User: How can a nanobody grip a surface where positively charged arginines and lysine sit among exposed, oily side chains? That is the problem at this site on the Ig-like C2-type domain of human neurofascin.

Target: PTITKQSAKDHIVDPRDNILIECEAKGNPAPSFHWTRNSRFFNIAKDPRVSMRRRSGTLVIDFRSGGRPEEYEGEYQCFARNKFGTALSNRIRLQVS

Starting nanobody: QVQLQESGGGLVQAGGSLRLSCTTSGRTSSISELSWFRQAPGEEREFVGAIRRSSGSTYYADSVKGRFTISRDNAKNTFYLQMNSLKTEDTAVYYCAAWAYDDDDDDDELYLYWGQGTQVTVSS

The two are predicted to dock like this:
Amino acid sequence: PTITKQSAKDHIVDPRDNILIECEAKGNPAPSFHWTRNSRFFNIAKDPRVSMRRRSGTLVIDFRSGGRPEEYEGEYQCFARNKFGTALSNRIRLQVS
Amino acid sequence: QVQLQESGGGLVQAGGSLRLSCTTSGRTSSISELSWFRQAPGEEREFVGAIRRSSGSTYYADSVKGRFTISRDNAKNTFYLQMNSLKTEDTAVYYCAAWAYDDDDDDDELYLYWGQGTQVTVSS
């Protein structure tokens, strides 16, 4: 697969907004996505604030039910996989301004 | 559908070397990539490196680049992690993990299978 869009390496976000961390990829078959945070497996299923867009690696972190955006600061990397290979995003440093 | 067993862990002095093995069984042809992770007490599993089945190409976390090498022996259904220039910070339980597809699914989803882990302790 090939990464076609990703957030900037220094990704600075407004604490009043939801956080988006972008990762788009193309491949045949269409790729599956996973993330690491600070080089550790990022388990999005355990965090109800975090979702991933359909057919995409783009993460949305939603604070309407509460929480602090600073909890999500860190270095993120997206992995887009299919049975033929894996594409890696740049390391994306998320900082709350 | 895929079973993984790590071996080769043990106690080694800083600066030393150790080779871990990951023996695979079951539907091993469905493995698209084998990854190594490690876990120190109280932490989540940290990515170490991976080898792609189709190309044999490898990639590594920055913390281990230049020191660790992943290889495979297809005849033995075994993957290796060669660890050189070991540091006390490398102390952890090391896991191999296989990304494998399920032939029964039409969408070619990949699933992650884990081994049981092997302890590596690096003393100063």

Model: It has to accommodate the charges while covering the hydrophobic groups. Every structure and outcome here is computed, and none comes from measurement. Numbering runs sequentially along each chain, without an antibody scheme.

User: In the binder's CDR3, L110 rests against target R81 and N82. What does L110E do?

Model: The predicted effect is negative, and the candidate has no reliable pose. An acid near arginine seems attractive, but glutamate may put its charge in an unsuitable place.

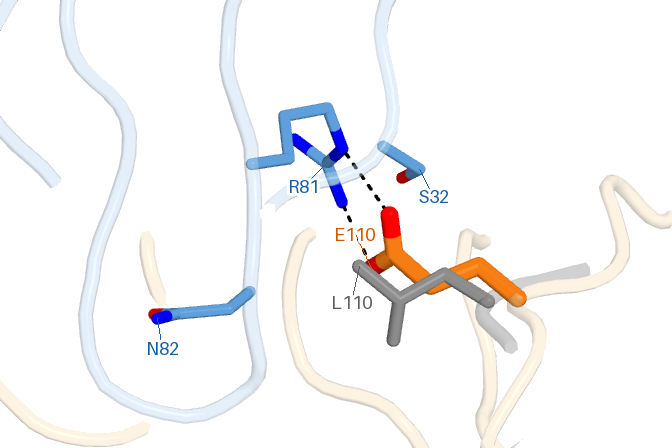
L110E near target S32, R81 and N82, with the old side chain gray, the new one orange and target residues blue. These views use one predicted model apiece and draw its polar contacts as dashes; some don't hold up in repeat predictions, and the text doesn't count them.

User: And W99D? That CDR3 tryptophan lies against target H34 and R81.

Model: It scores below the start, with no dependable placement. Aspartate probably cannot replace the broad ring surface that suits histidine and arginine.

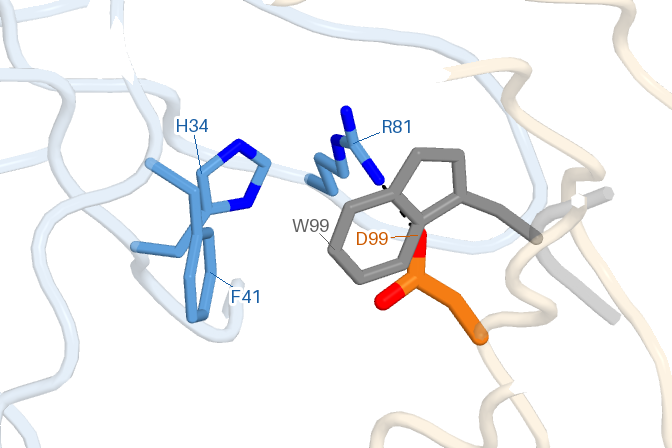
W99D with target H34, F41 and R81.

User: CDR3 residue L112 grazes target F41. How does L112F fare?

Model: It is predicted to be deleterious. The pose becomes uncertain, perhaps because a rigid ring fits poorly where leucine sits.

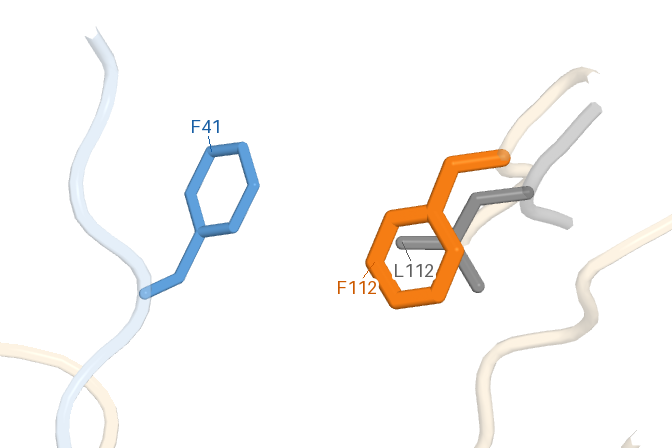
L112F beside target F41.

User: In CDR2, R52 hydrogen-bonds to the backbone of target T86. What about R52K?

Model: This candidate is less likely to bind, by the model, and no clear pose emerges. Lysine keeps the charge, so charge alone seems insufficient here.

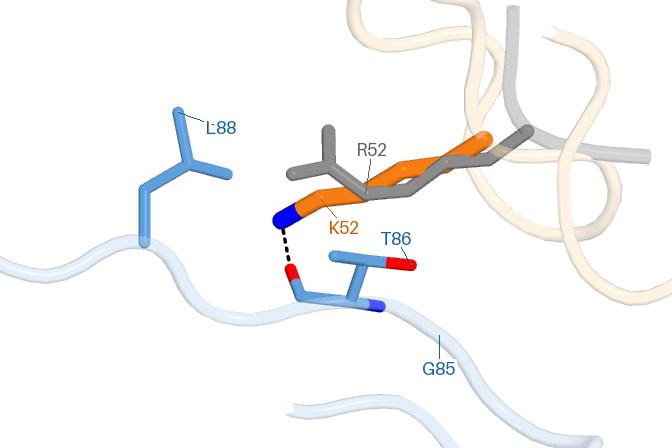
R52K with target G85, T86 and L88.

User: What of S35R, at a CDR1 serine that just reaches target R81?

Model: The predicted effect is negative, leaving the complex uncertain. A long positive side chain could crowd and repel target R81.

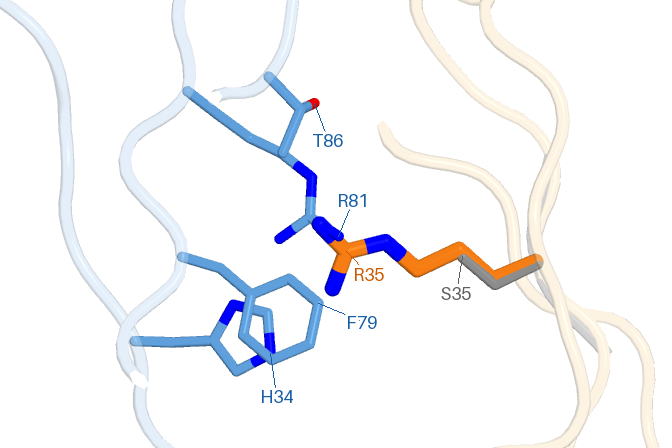
S35R, overlaid on the earlier pose, with target H34, F79, R81 and T86.

User: Suppose binder R52, with its bond to the target's T86 backbone, takes the substitution R52N?

Model: That scores above the start and becomes the running best. Asparagine only brushes target F84 and G85, so contacts don't explain the gain. A short, neutral side chain may fit more easily than either long cation.

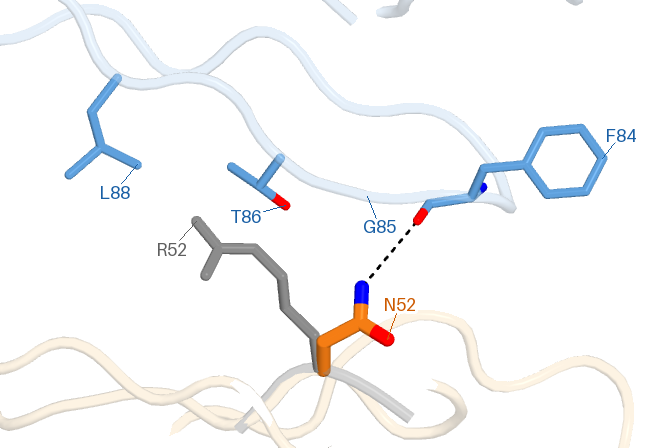
R52N with target F84, G85, T86 and L88.

User: Binder S32 in CDR1 and Y101 in CDR3 both lean on target K83. What happens with S32D plus Y101L?

Model: The pair scores far below the running best and lacks a trustworthy pose. Losing the ring against lysine may matter, but neither substitution is isolated.

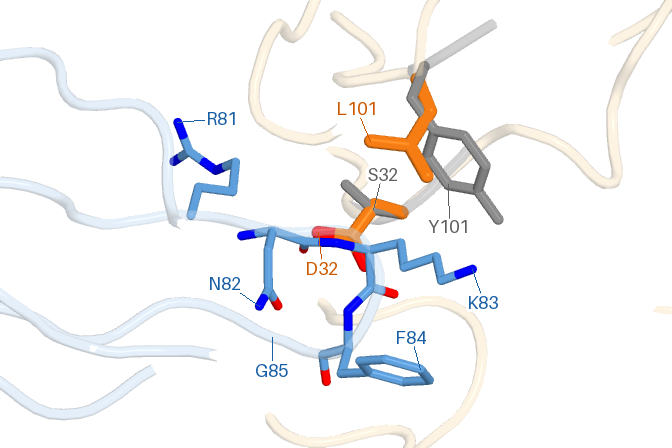
S32D and Y101L, overlaid on the earlier pose, with target R81, N82, K83, F84 and G85.

User: Binder L110 still lies against target R81 and N82. What does L110D do?

Model: It is predicted to be beneficial and joins R52N in the running best. D110 forms a salt bridge with target R81, while binder E33 trades its own bridge there for packing. Binder Y59 gains contact with target T86, and binder S32 and Y101 loosen from target K83. Aspartate's shorter reach may position the charge better than glutamate's, though the L110E candidate also lacks R52N.

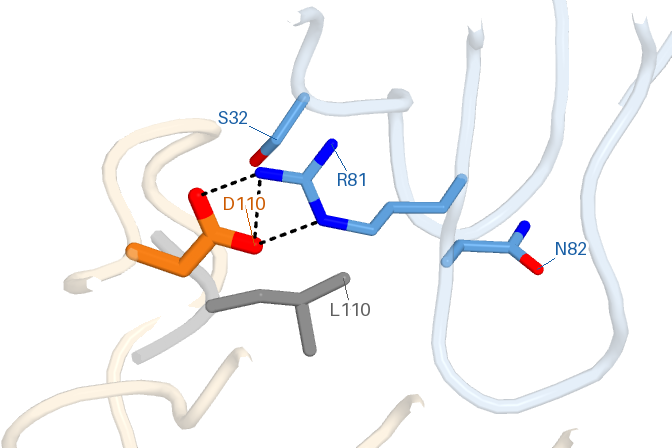
L110D with target S32, R81 and N82.

User: CDR3 residue D108 skims target S32 and R55. And D108Q?

Model: It is predicted to be neutral and is not kept. A hydrogen bond involving backbone appears with target S32, apparently adding little overall.

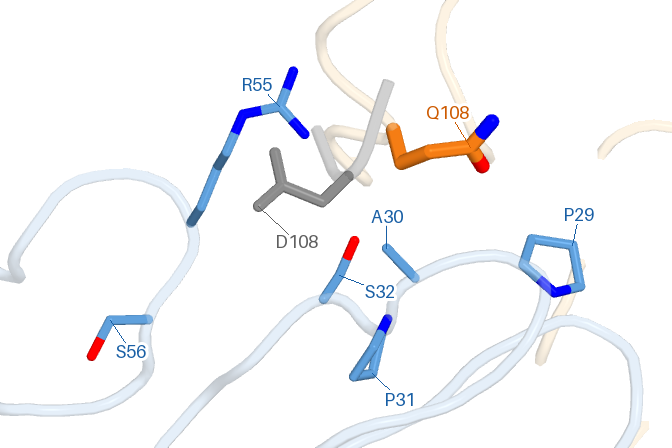
D108Q with target A30, S32, R55 and their neighbors.

User: How about S54Y, where the CDR2 serine lightly touches target K83?

Model: It scores below the running best. Tyrosine does settle against target K83, so added contact is no guarantee; its bulk may disturb the neighboring loops.

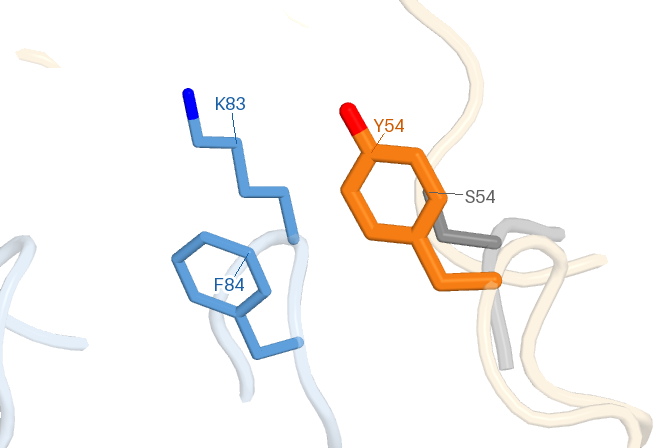
S54Y with target K83 and F84.

User: CDR1 residue E33 contacts target R81 and hydrogen-bonds to T86, while binder Y101 grazes target S32 and R81 through K83. What about E33L with Y101L?

Model: The predicted effect is strongly negative, with no reliable placement. Leucine cannot make glutamate's hydrogen bond, but Y101L also appears in the earlier poor pair, so either could be responsible.

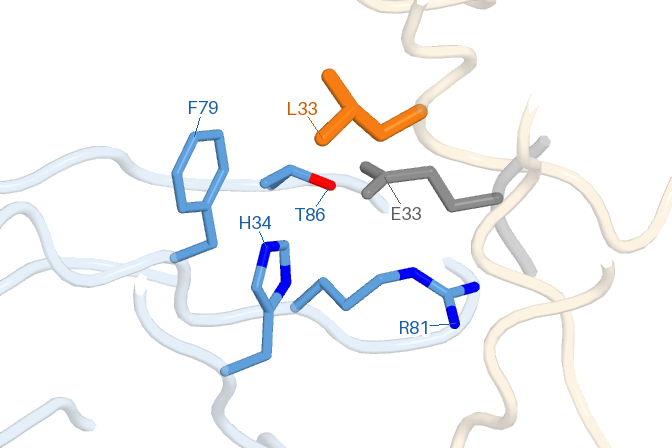
E33L with target H34, F79, R81 and T86.

User: CDR2 residue Y59 covers target F79, T86 and L88, and binder D108 skims target S32 and R55. What do Y59L and D108I do together?

Model: They score about level with the running best, which stands. Leucine covers the same residues, while I108 has no persistent contact. This patch appears to accept a nonaromatic hydrophobe.

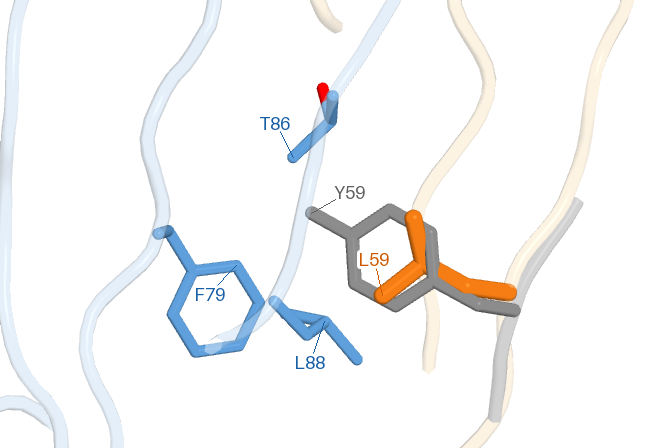
Y59L with target F79, T86 and L88.

User: Take binder Y59 on that patch again, and Y101 lightly touching target S32 and R81 through K83. What of Y59F plus Y101V?

Model: The combination is predicted to be deleterious. F59 keeps target T86 and L88 but loses F79, and V101 makes no lasting contact. Either loss could contribute.

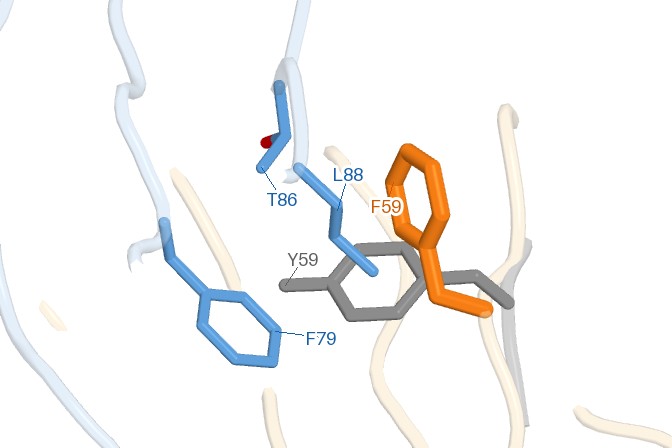
Y59F with target F79, T86 and L88.

User: CDR3 residue E109 brushes target S32. And E109S?

Model: It is predicted to be neutral, so the running best is unchanged. Serine keeps the light touch, and binder D110 gains a hydrogen bond to target S32. The charge on E109 seems dispensable.

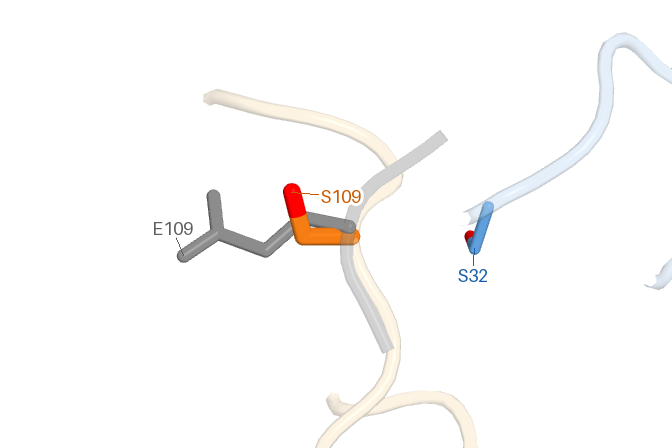
E109S beside target S32.

User: Binder S32 now only grazes target R81 through K83, and binder D108 skims target S32 and R55. What about S32D with D108N?

Model: This candidate is more likely to bind, by the model, and becomes the running best. D32 nestles against target N82 and K83, while N108 brushes target S32. Hydrogen bonds appear from binder S54 to the target's K83 backbone and from binder D110 to target S32. An acid near lysine plausibly helps, though the credit cannot be divided.

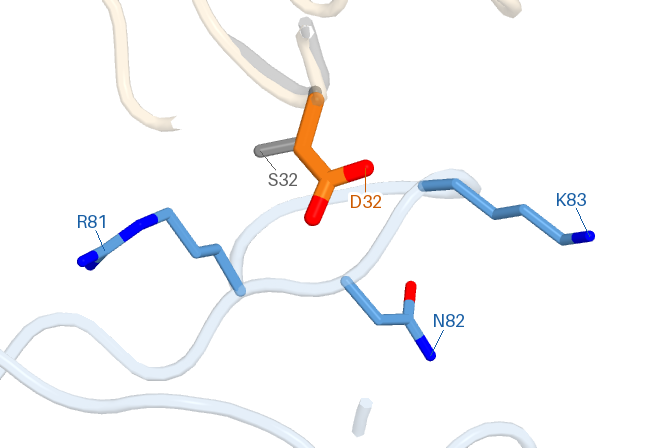
S32D with target R81, N82 and K83.

User: In CDR3, W99 lies against target H34, F41 and R81, and D107 just reaches target R55. How does W99D with D107E fare?

Model: It scores far below the running best, without a dependable pose. Since W99D alone is also unfavorable in the starting design, losing the ring is the likelier cause.

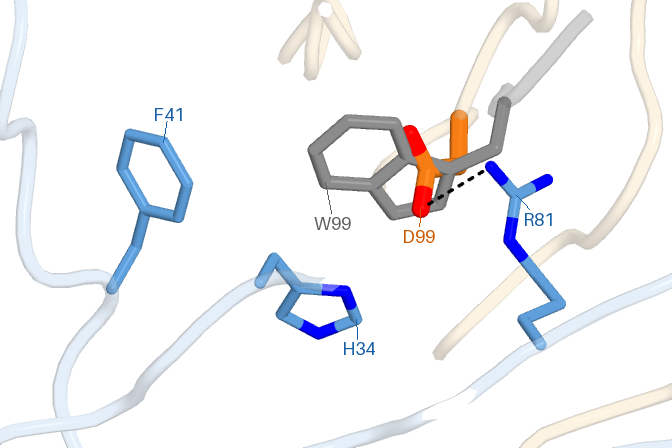
W99D with target H34, F41 and R81.

User: Which design is best overall?

Model: The one carrying S32D, R52N, D108N and L110D. It scores far above the start, and its interface is predicted with confidence.

Its sequence: QVQLQESGGGLVQAGGSLRLSCTTSGRTSSIDELSWFRQAPGEEREFVGAINRSSGSTYYADSVKGRFTISRDNAKNTFYLQMNSLKTEDTAVYYCAAWAYDDDDDDNEDYLYWGQGTQVTVSS

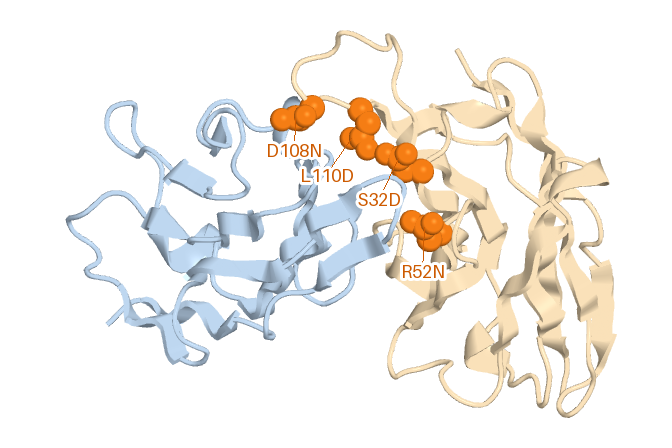
The whole final complex, with the target pale blue, the binder pale orange and side chains that differ from the start as orange spheres.

User: What does this target want from a binder?

Model: The predictions favor a broad ring and well-placed acids around target R81. Binder W99 covers target H34, F41 and R81, binder D110 supplies the salt bridge, and binder E33 hydrogen-bonds to target T86. Beside the target's K83 loop they favor small polar side chains: binder D32 rests against it, while N52 and S54 bond to the backbone of target N82 and K83, respectively. Binder position 59 suits tyrosine, or apparently leucine, over target F79 and L88.

The framework also carries the modelled interface, although no candidate varies it. Binder E43 and D62 pair with target R40 and R91, and binder R45 and F47 make backbone hydrogen bonds with target F41 and S39. Binder F37 and W114 join CDR3's L112 around target F41.

Binder positions 108 and 109 look tolerant. The predictions disfavor aspartate at 99, lysine at 52, glutamate at 110, and the bulkier replacements at 35, 54 and 112. Keeping Y101 also looks prudent, since every candidate replacing it scores lower, though always alongside another substitution.